Interviewer: The target is an HTH iclR-type domain-containing protein from the Brucella/Ochrobactrum group.

Target sequence: MASSKKISGPKSDGKYPDRNIDCQTAIAFRVVQLIEEAENSGWTAIEAAKAIQEVSRGLFVGHAGKDRNE

Starting minibinder: SKSNEEVIAELIREVNAAIKEYRRENGGKDDEEDLAEIIEEIAQRFKKEGTPKQARFIRKLALILLFNFGVSEEMAEKVVERLKQ

Modelled complex:
């Protein structure tokens, strides 16, 4: 497993075009590495990617419910 | 050539730009098959232009992108299988 440095932060505070894409880009390398680690442990890439999606979906629903509140 | 981080950033940027353009042309409607084709086409190009190690990495990144845009597991599996060629 490659040792990763810090994850890049946003270009500025507040909203700006494609801020969501910058966040995806900043974490994508670590996500691919996680899938590789899961494969090394015997999971398929599809299983790992789906698990990552489901784990983050549970966390997102909790945060989104509180942040959105009507 | 390009680092893994550069390949990742460029692939994500190109996929998002292509889907944004697709949505503009398609009245804002998403078709699962169209989204999968867009992602596969771009991933195939990056795979062909990259190293063999990067090609394996690109397949995993394409899988992440497919799920991010709501492509079903069944269709995503077919795309990833084609990317192995």
């Amino acid at each position: 497993m490659a040792s990763s440095k810090k994850i890049s932060g946003p270009k500025s505070d507040g909203k700006y075009p494609d801020r969501n894409i910058d966040c995806q880009t900043a974490i994508a390398f670590r996500v691919v590495q996680l899938i590789e680690e899961a494969e090394n442990s015997g999971w398929t890439a599809i299983e790992a990617a789906k698990a990552i999606q489901e784990v983050s979906r549970g966390l997102f629903v909790g945060h989104a419910g509180k942040d959105r509140n009507e | 050539s390009k680092s893994n981080e550069e390949v990742i950033a460029e692939l994500i940027r190109e996929v998002n730009a292509a889907i944004k353009e697709y949505r503009r042309e398609n009245g804002g409607k998403d078709d699962e098959e169209d989204l999968a084709e867009i992602i596969e086409e771009i991933a195939q190009r990056f795979k062909k232009e990259g190293t063999p190690k990067q090609a394996r990495f690109i397949r995993k990144l394409a899988l992440i992108l497919l799920f991010n845009f709501g492509v079903s597991e069944e269709m995503a599996e077919k795309v990833v299988e084609r990317l192995k060629q």

All structures and binding effects here are computed, and would need experiments to confirm them.

Is the binder variant I8->Y/I12->Q predicted to be stronger or weaker than the start, our first reference?

Designer: Weaker. In the reference, I8 on binder helix 1 rests against target A28 and F29, and I12 against target T25. The variant cannot be placed reliably on the target, so its contacts offer no explanation.

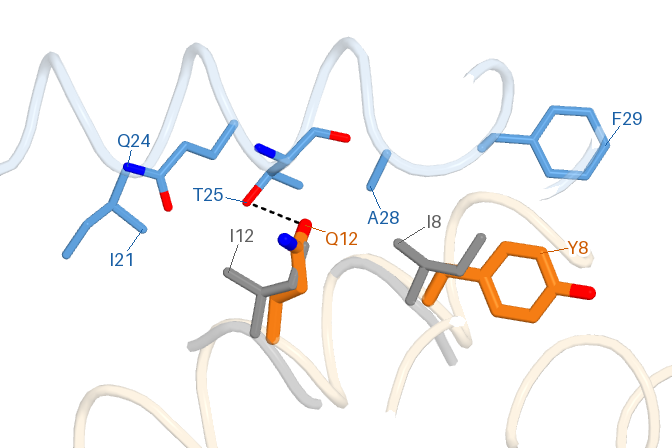
I8->Y/I12->Q near target T25, A28 and F29, with old side chains gray, new ones orange and target residues blue. Dashes in these pictures mark polar contacts in a single prediction; the text follows the consensus of the predictions, so the two can differ.

Interviewer: In which direction does N16->D push predicted binding?

Designer: Nowhere; it stays put. Both side chains touch target I21. The aspartate brings a negative charge near target D18, apparently at little cost.

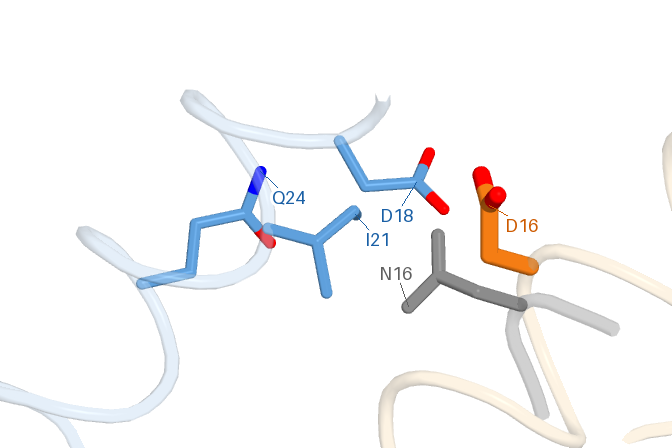
N16->D beside target D18, I21 and Q24.

Interviewer: Would swapping the reference for I12->E/E77->D improve binding?

Designer: No, it is a predicted setback. The original residues meet target T25 and I46, respectively, but the variant has no dependable modelled arrangement. Burying a charge at position 12 could be costly, though neither mutation is isolated.

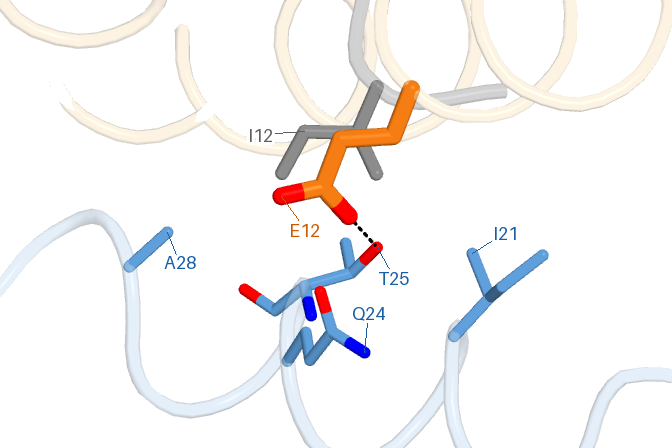
I12->E near target I21, Q24, T25 and A28.

Interviewer: Pick the word for the expected binding of N16->W: stronger or weaker?

Designer: Neither; about equal. Tryptophan keeps the contact with target I21 and also reaches target Q24, forming a hydrogen bond. That brings no evident advantage, so N16 stays.

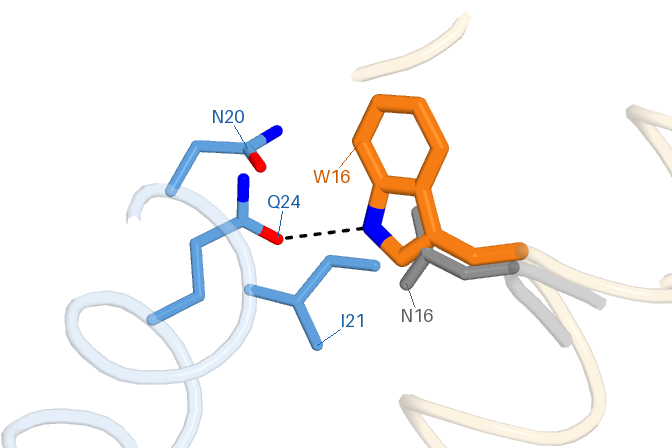
N16->W beside target N20, I21 and Q24.

Interviewer: Rate I8->Y/L63->F: helps, hurts, or neutral?

Designer: It hurts, in the prediction. I8 normally lies against target A28 and F29, and L63, on binder helix 3, against target A45, I46 and A49. The rings may crowd these surfaces, but the variant's placement is too uncertain to tell.

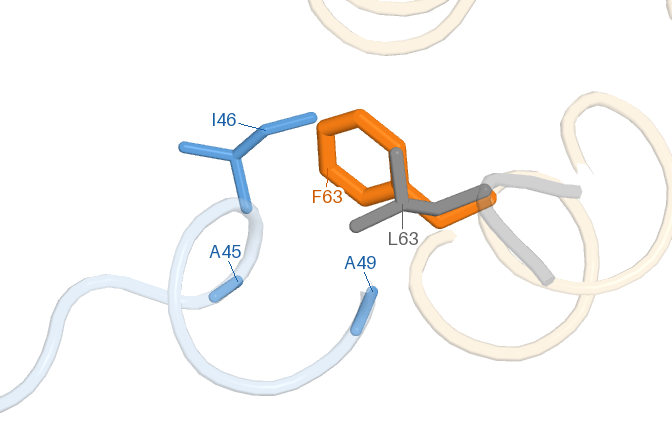
L63->F near target A45, I46 and A49.

Interviewer: What verdict would you give E77->V?

Designer: Neutral; computed binding is flat. Either side chain on binder helix 4 touches target I46, suggesting that this contact needs no charge.

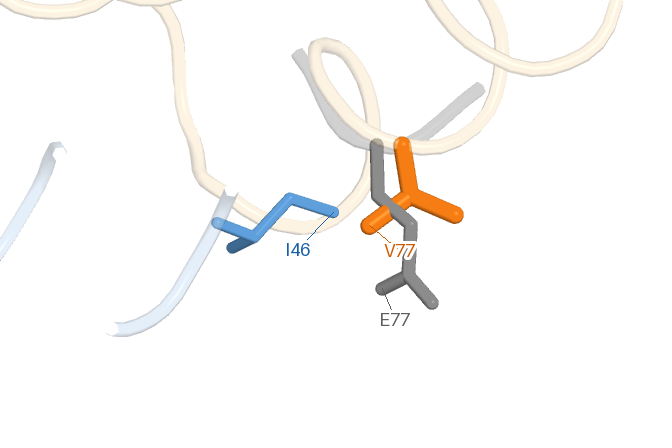
E77->V beside target I46.

Interviewer: Which better describes K60->H/L63->Y: a stronger binder than the reference, or a weaker one?

Designer: Neither; it is predicted to bind equivalently. Histidine trades lysine's salt bridge to target E39 for a hydrogen bond and loses target V32, while tyrosine keeps leucine's partners. Gains elsewhere, including a salt bridge from binder R56 to target E36, may compensate.

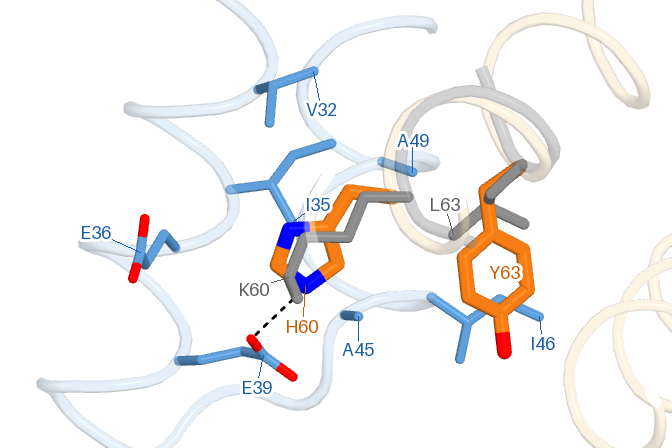
K60->H/L63->Y among target V32, I35, E36, E39, A45, I46 and A49.

Interviewer: Which way does F57->Q move binding?

Designer: Upward in the prediction, making this the new reference. On binder helix 3, phenylalanine leans on target F29 and V32. Glutamine keeps V32 and hydrogen-bonds to target E36, so it plausibly suits this boundary between nonpolar and acidic surface. Binder I8 also gains target V32, and binder R13 hydrogen-bonds to target T25.

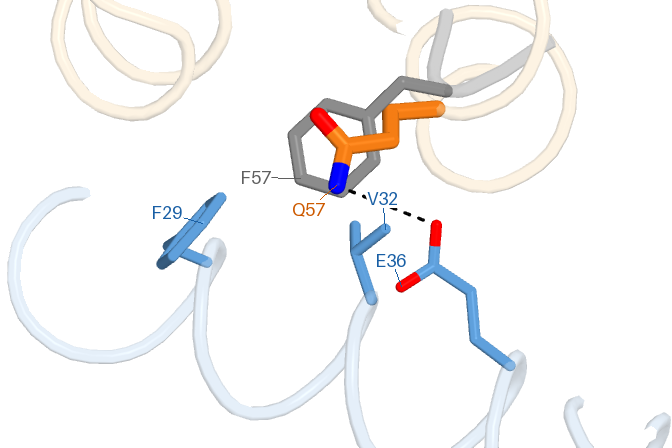
F57->Q beside target F29, V32 and E36.

Interviewer: Would adopting Q57->V/E73->D improve on that reference?

Designer: No, it is a computed setback. Valine cannot hydrogen-bond to target E36 and scarcely reaches target V32. On binder helix 4, the shorter aspartate keeps the salt bridge to target K50 but loses target I46. Binder I8 and R13 also lose interactions, so the cost may be shared.

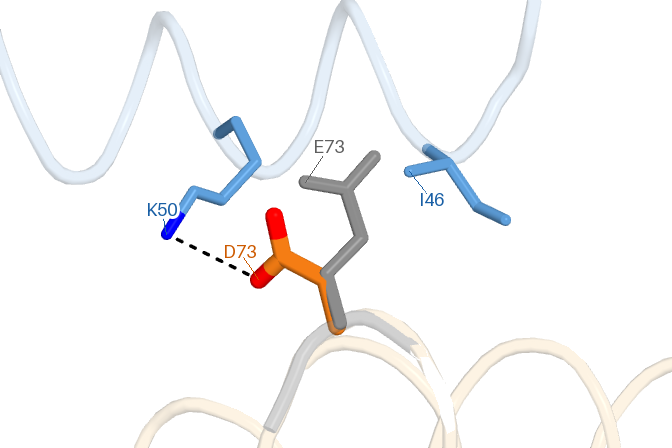
E73->D beside target I46 and K50.

Interviewer: Stronger or weaker: which word fits I12->V/I64->V?

Designer: Stronger, as modelled, and both mutations carry forward. V12 keeps target T25 but lets go of A28, while V64 only grazes target V31 and I35, where isoleucine makes firmer contact. Meanwhile, binder K20 gains a salt bridge to target D18 and binder L61 meets target V32, although binder R13 loses its hydrogen bond. Smaller side chains may let the helices settle differently.

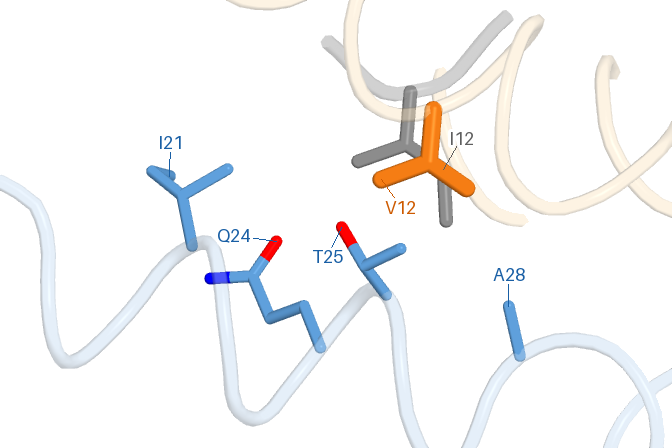
I12->V near target I21, Q24, T25 and A28.

Interviewer: Does L61->M/L63->I help, hurt, or make no difference?

Designer: It helps predicted binding and becomes the reference. Methionine retains target V32 and extends to target A28, while isoleucine covers the same target A45, I46 and A49 as leucine. Methionine's flexible reach is a plausible cause, but the two mutations cannot be separated.

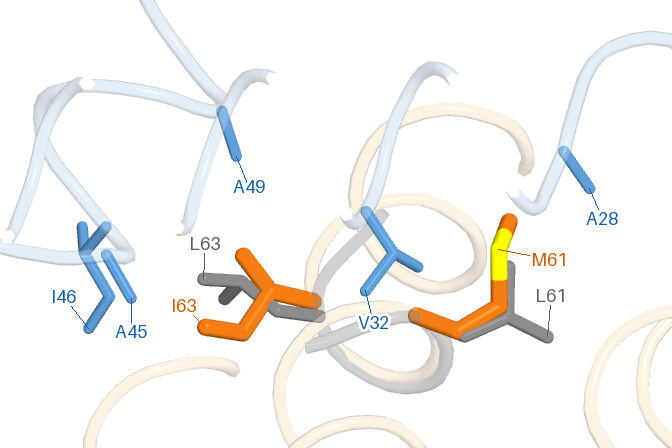
L61->M/L63->I among target A28, V32, A45, I46 and A49.

Interviewer: What is your verdict on E5->D/I8->W?

Designer: Very unfavourable; predicted binding drops sharply. Aspartate leaves target F29 and forms a salt bridge with target K5, in a loop. Tryptophan keeps target F29 and V32 but loses A28, perhaps because it is too bulky to sit where isoleucine does.

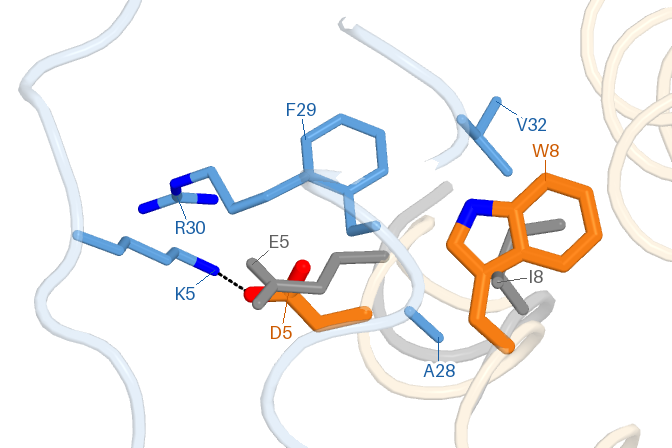
E5->D/I8->W near target K5, A28, F29 and V32.

Interviewer: Is I8->F/Q57->L a stronger or a weaker binder than the reference?

Designer: A far weaker one, by prediction. Again a ring at position 8 loses target A28. Leucine keeps target V32 but gives up glutamine's contact with target F29 and its hydrogen bond to E36. Either mutation could account for the drop.

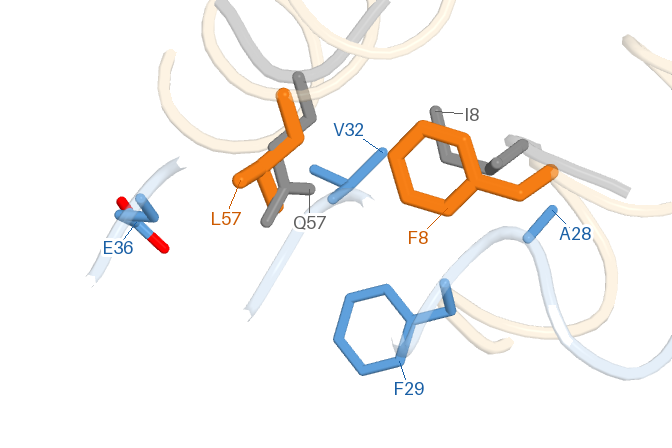
I8->F/Q57->L beside target A28, F29, V32 and E36.

Interviewer: Where does M61->W/F67->W push binding?

Designer: Steeply downward, as computed. In the reference, M61 meets target A28 and V32, while F67 lies across target I46, A49 and K50, with a backbone hydrogen bond to target Q53. The tryptophans may be too large, but no trustworthy arrangement emerges to show it.

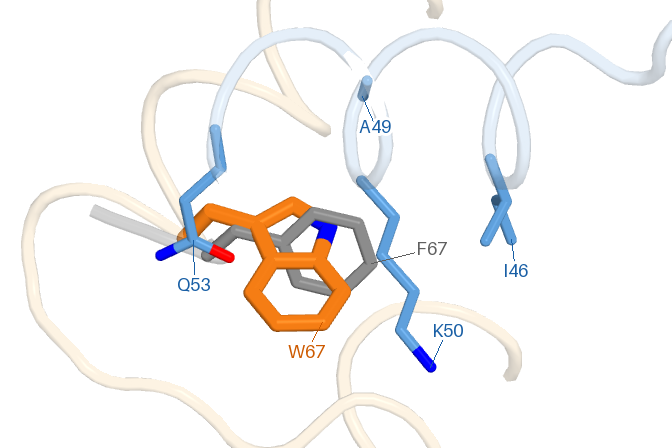
F67->W near target I46, A49, K50 and Q53.

Interviewer: Would N16->D be an improvement on the present reference?

Designer: No, it is predicted to be a lateral change, as before. Position 16 still touches target I21, and added packing between binder R13 and target D22 makes no clear difference.

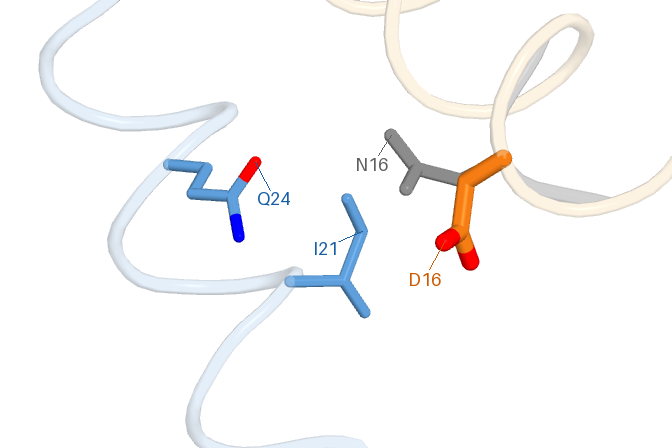
N16->D beside target I21 and Q24.

Interviewer: Choose a word for E5->F/F67->L: stronger or weaker?

Designer: Weaker, in the model. Phenylalanine at 5 touches target F29 as glutamate does. Leucine at 67 keeps target A49 and K50 and the backbone bond to Q53, but misses I46. That lost reach may matter, though position 5 could contribute.

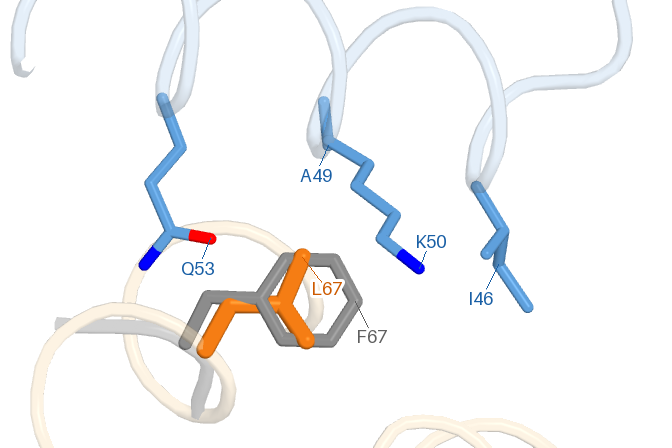
F67->L near target I46, A49, K50 and Q53.

Interviewer: How do you rate R13->K/I42->T: helpful, harmful, or neutral?

Designer: Neutral for expected binding. Lysine stays against target T25 without arginine's salt bridge to target D22, suggesting that the bridge is dispensable. Position 42, on binder helix 2, has no lasting contact with the target either way.

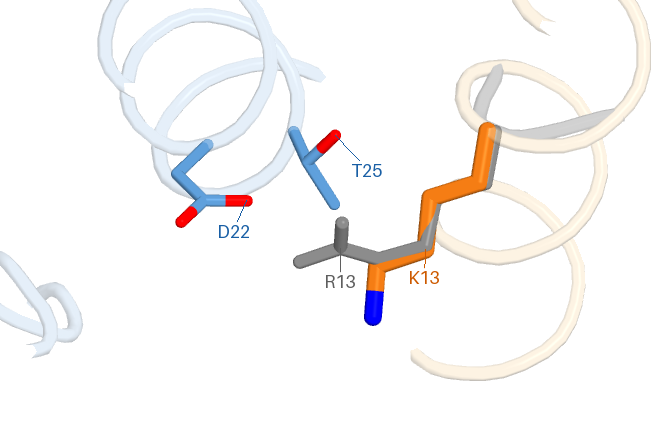
R13->K beside target D22 and T25.

Interviewer: What verdict does R13->P/K60->E get?

Designer: Neutral; modelled binding is flat. Proline loses the bridge to target D22 and only brushes target I21 and T25. Glutamate replaces lysine's bridge to target E39 with a like charge near E36 and E39. Binder R56 now pairs with target E39, which may compensate, but the contacts do not fully explain this tolerance.

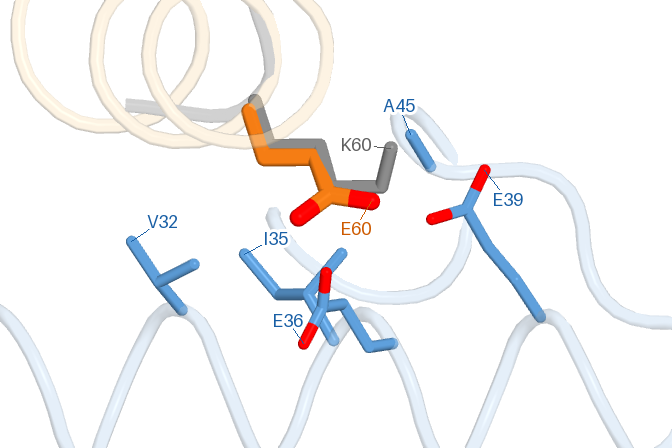
K60->E among target V32, I35, E36 and E39.

Interviewer: Which describes I58->V/E73->V: stronger than the reference, or weaker?

Designer: Neither; predicted binding is equivalent. Binder position 58 makes no consistent target contact before or after. Valine at 73 loses the salt bridge to target K50 and most of the contact with target I46, so neither seems essential.

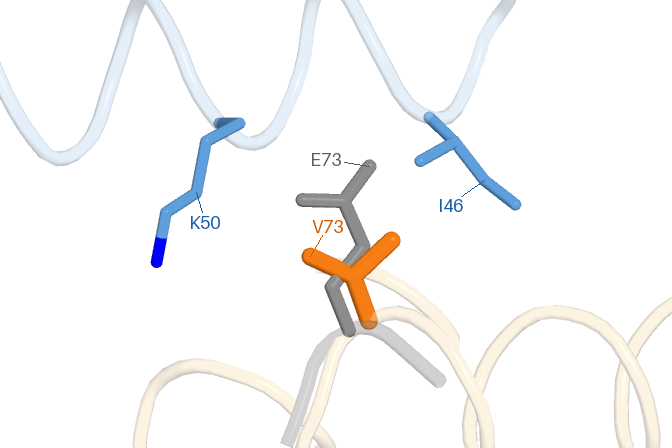
E73->V beside target I46 and K50.

Interviewer: Which design comes out best overall?

Designer: The one carrying I12->V/F57->Q/L61->M/L63->I/I64->V. It is predicted to bind far better than the start, with a confidently modelled interface.

Final sequence: SKSNEEVIAELVREVNAAIKEYRRENGGKDDEEDLAEIIEEIAQRFKKEGTPKQARQIRKMAIVLLFNFGVSEEMAEKVVERLKQ

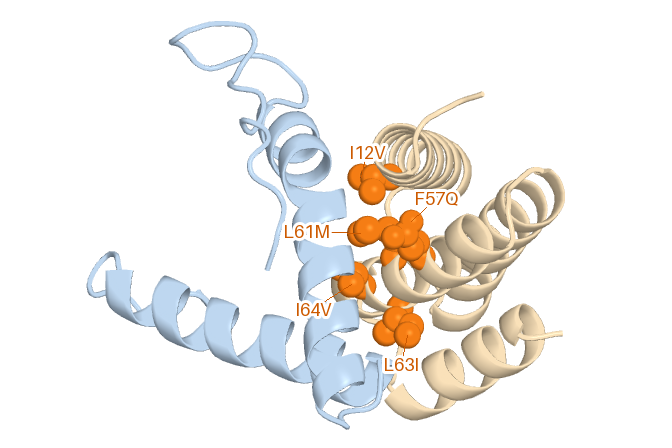
The final complex, with the target pale blue, the binder pale orange and side chains that differ from the start as orange spheres.

Interviewer: What does this target want from a binder?

Designer: The predictions favour moderately sized nonpolar side chains on binder helices 1 and 3. I8 and M61 cover the target patch around A28 and V32, V12 meets target T25, and I63 and F67 cover target I46 and A49, with a small valine accepted at 64. They also favour glutamine at 57, hydrogen-bonding to target E36, the only gain traced to a single mutation.

Binder positions 13, 16, 60, 73 and 77 tolerate some substitutions, and individual salt bridges appear optional. The predictions disfavour variants with aromatics at 8, glutamine or glutamate at 12, valine or leucine at 57, tryptophans at 61 and 67, or leucine at 67. Those cautions all come from paired mutations, and the one that recurs most is to avoid a bulky ring at position 8.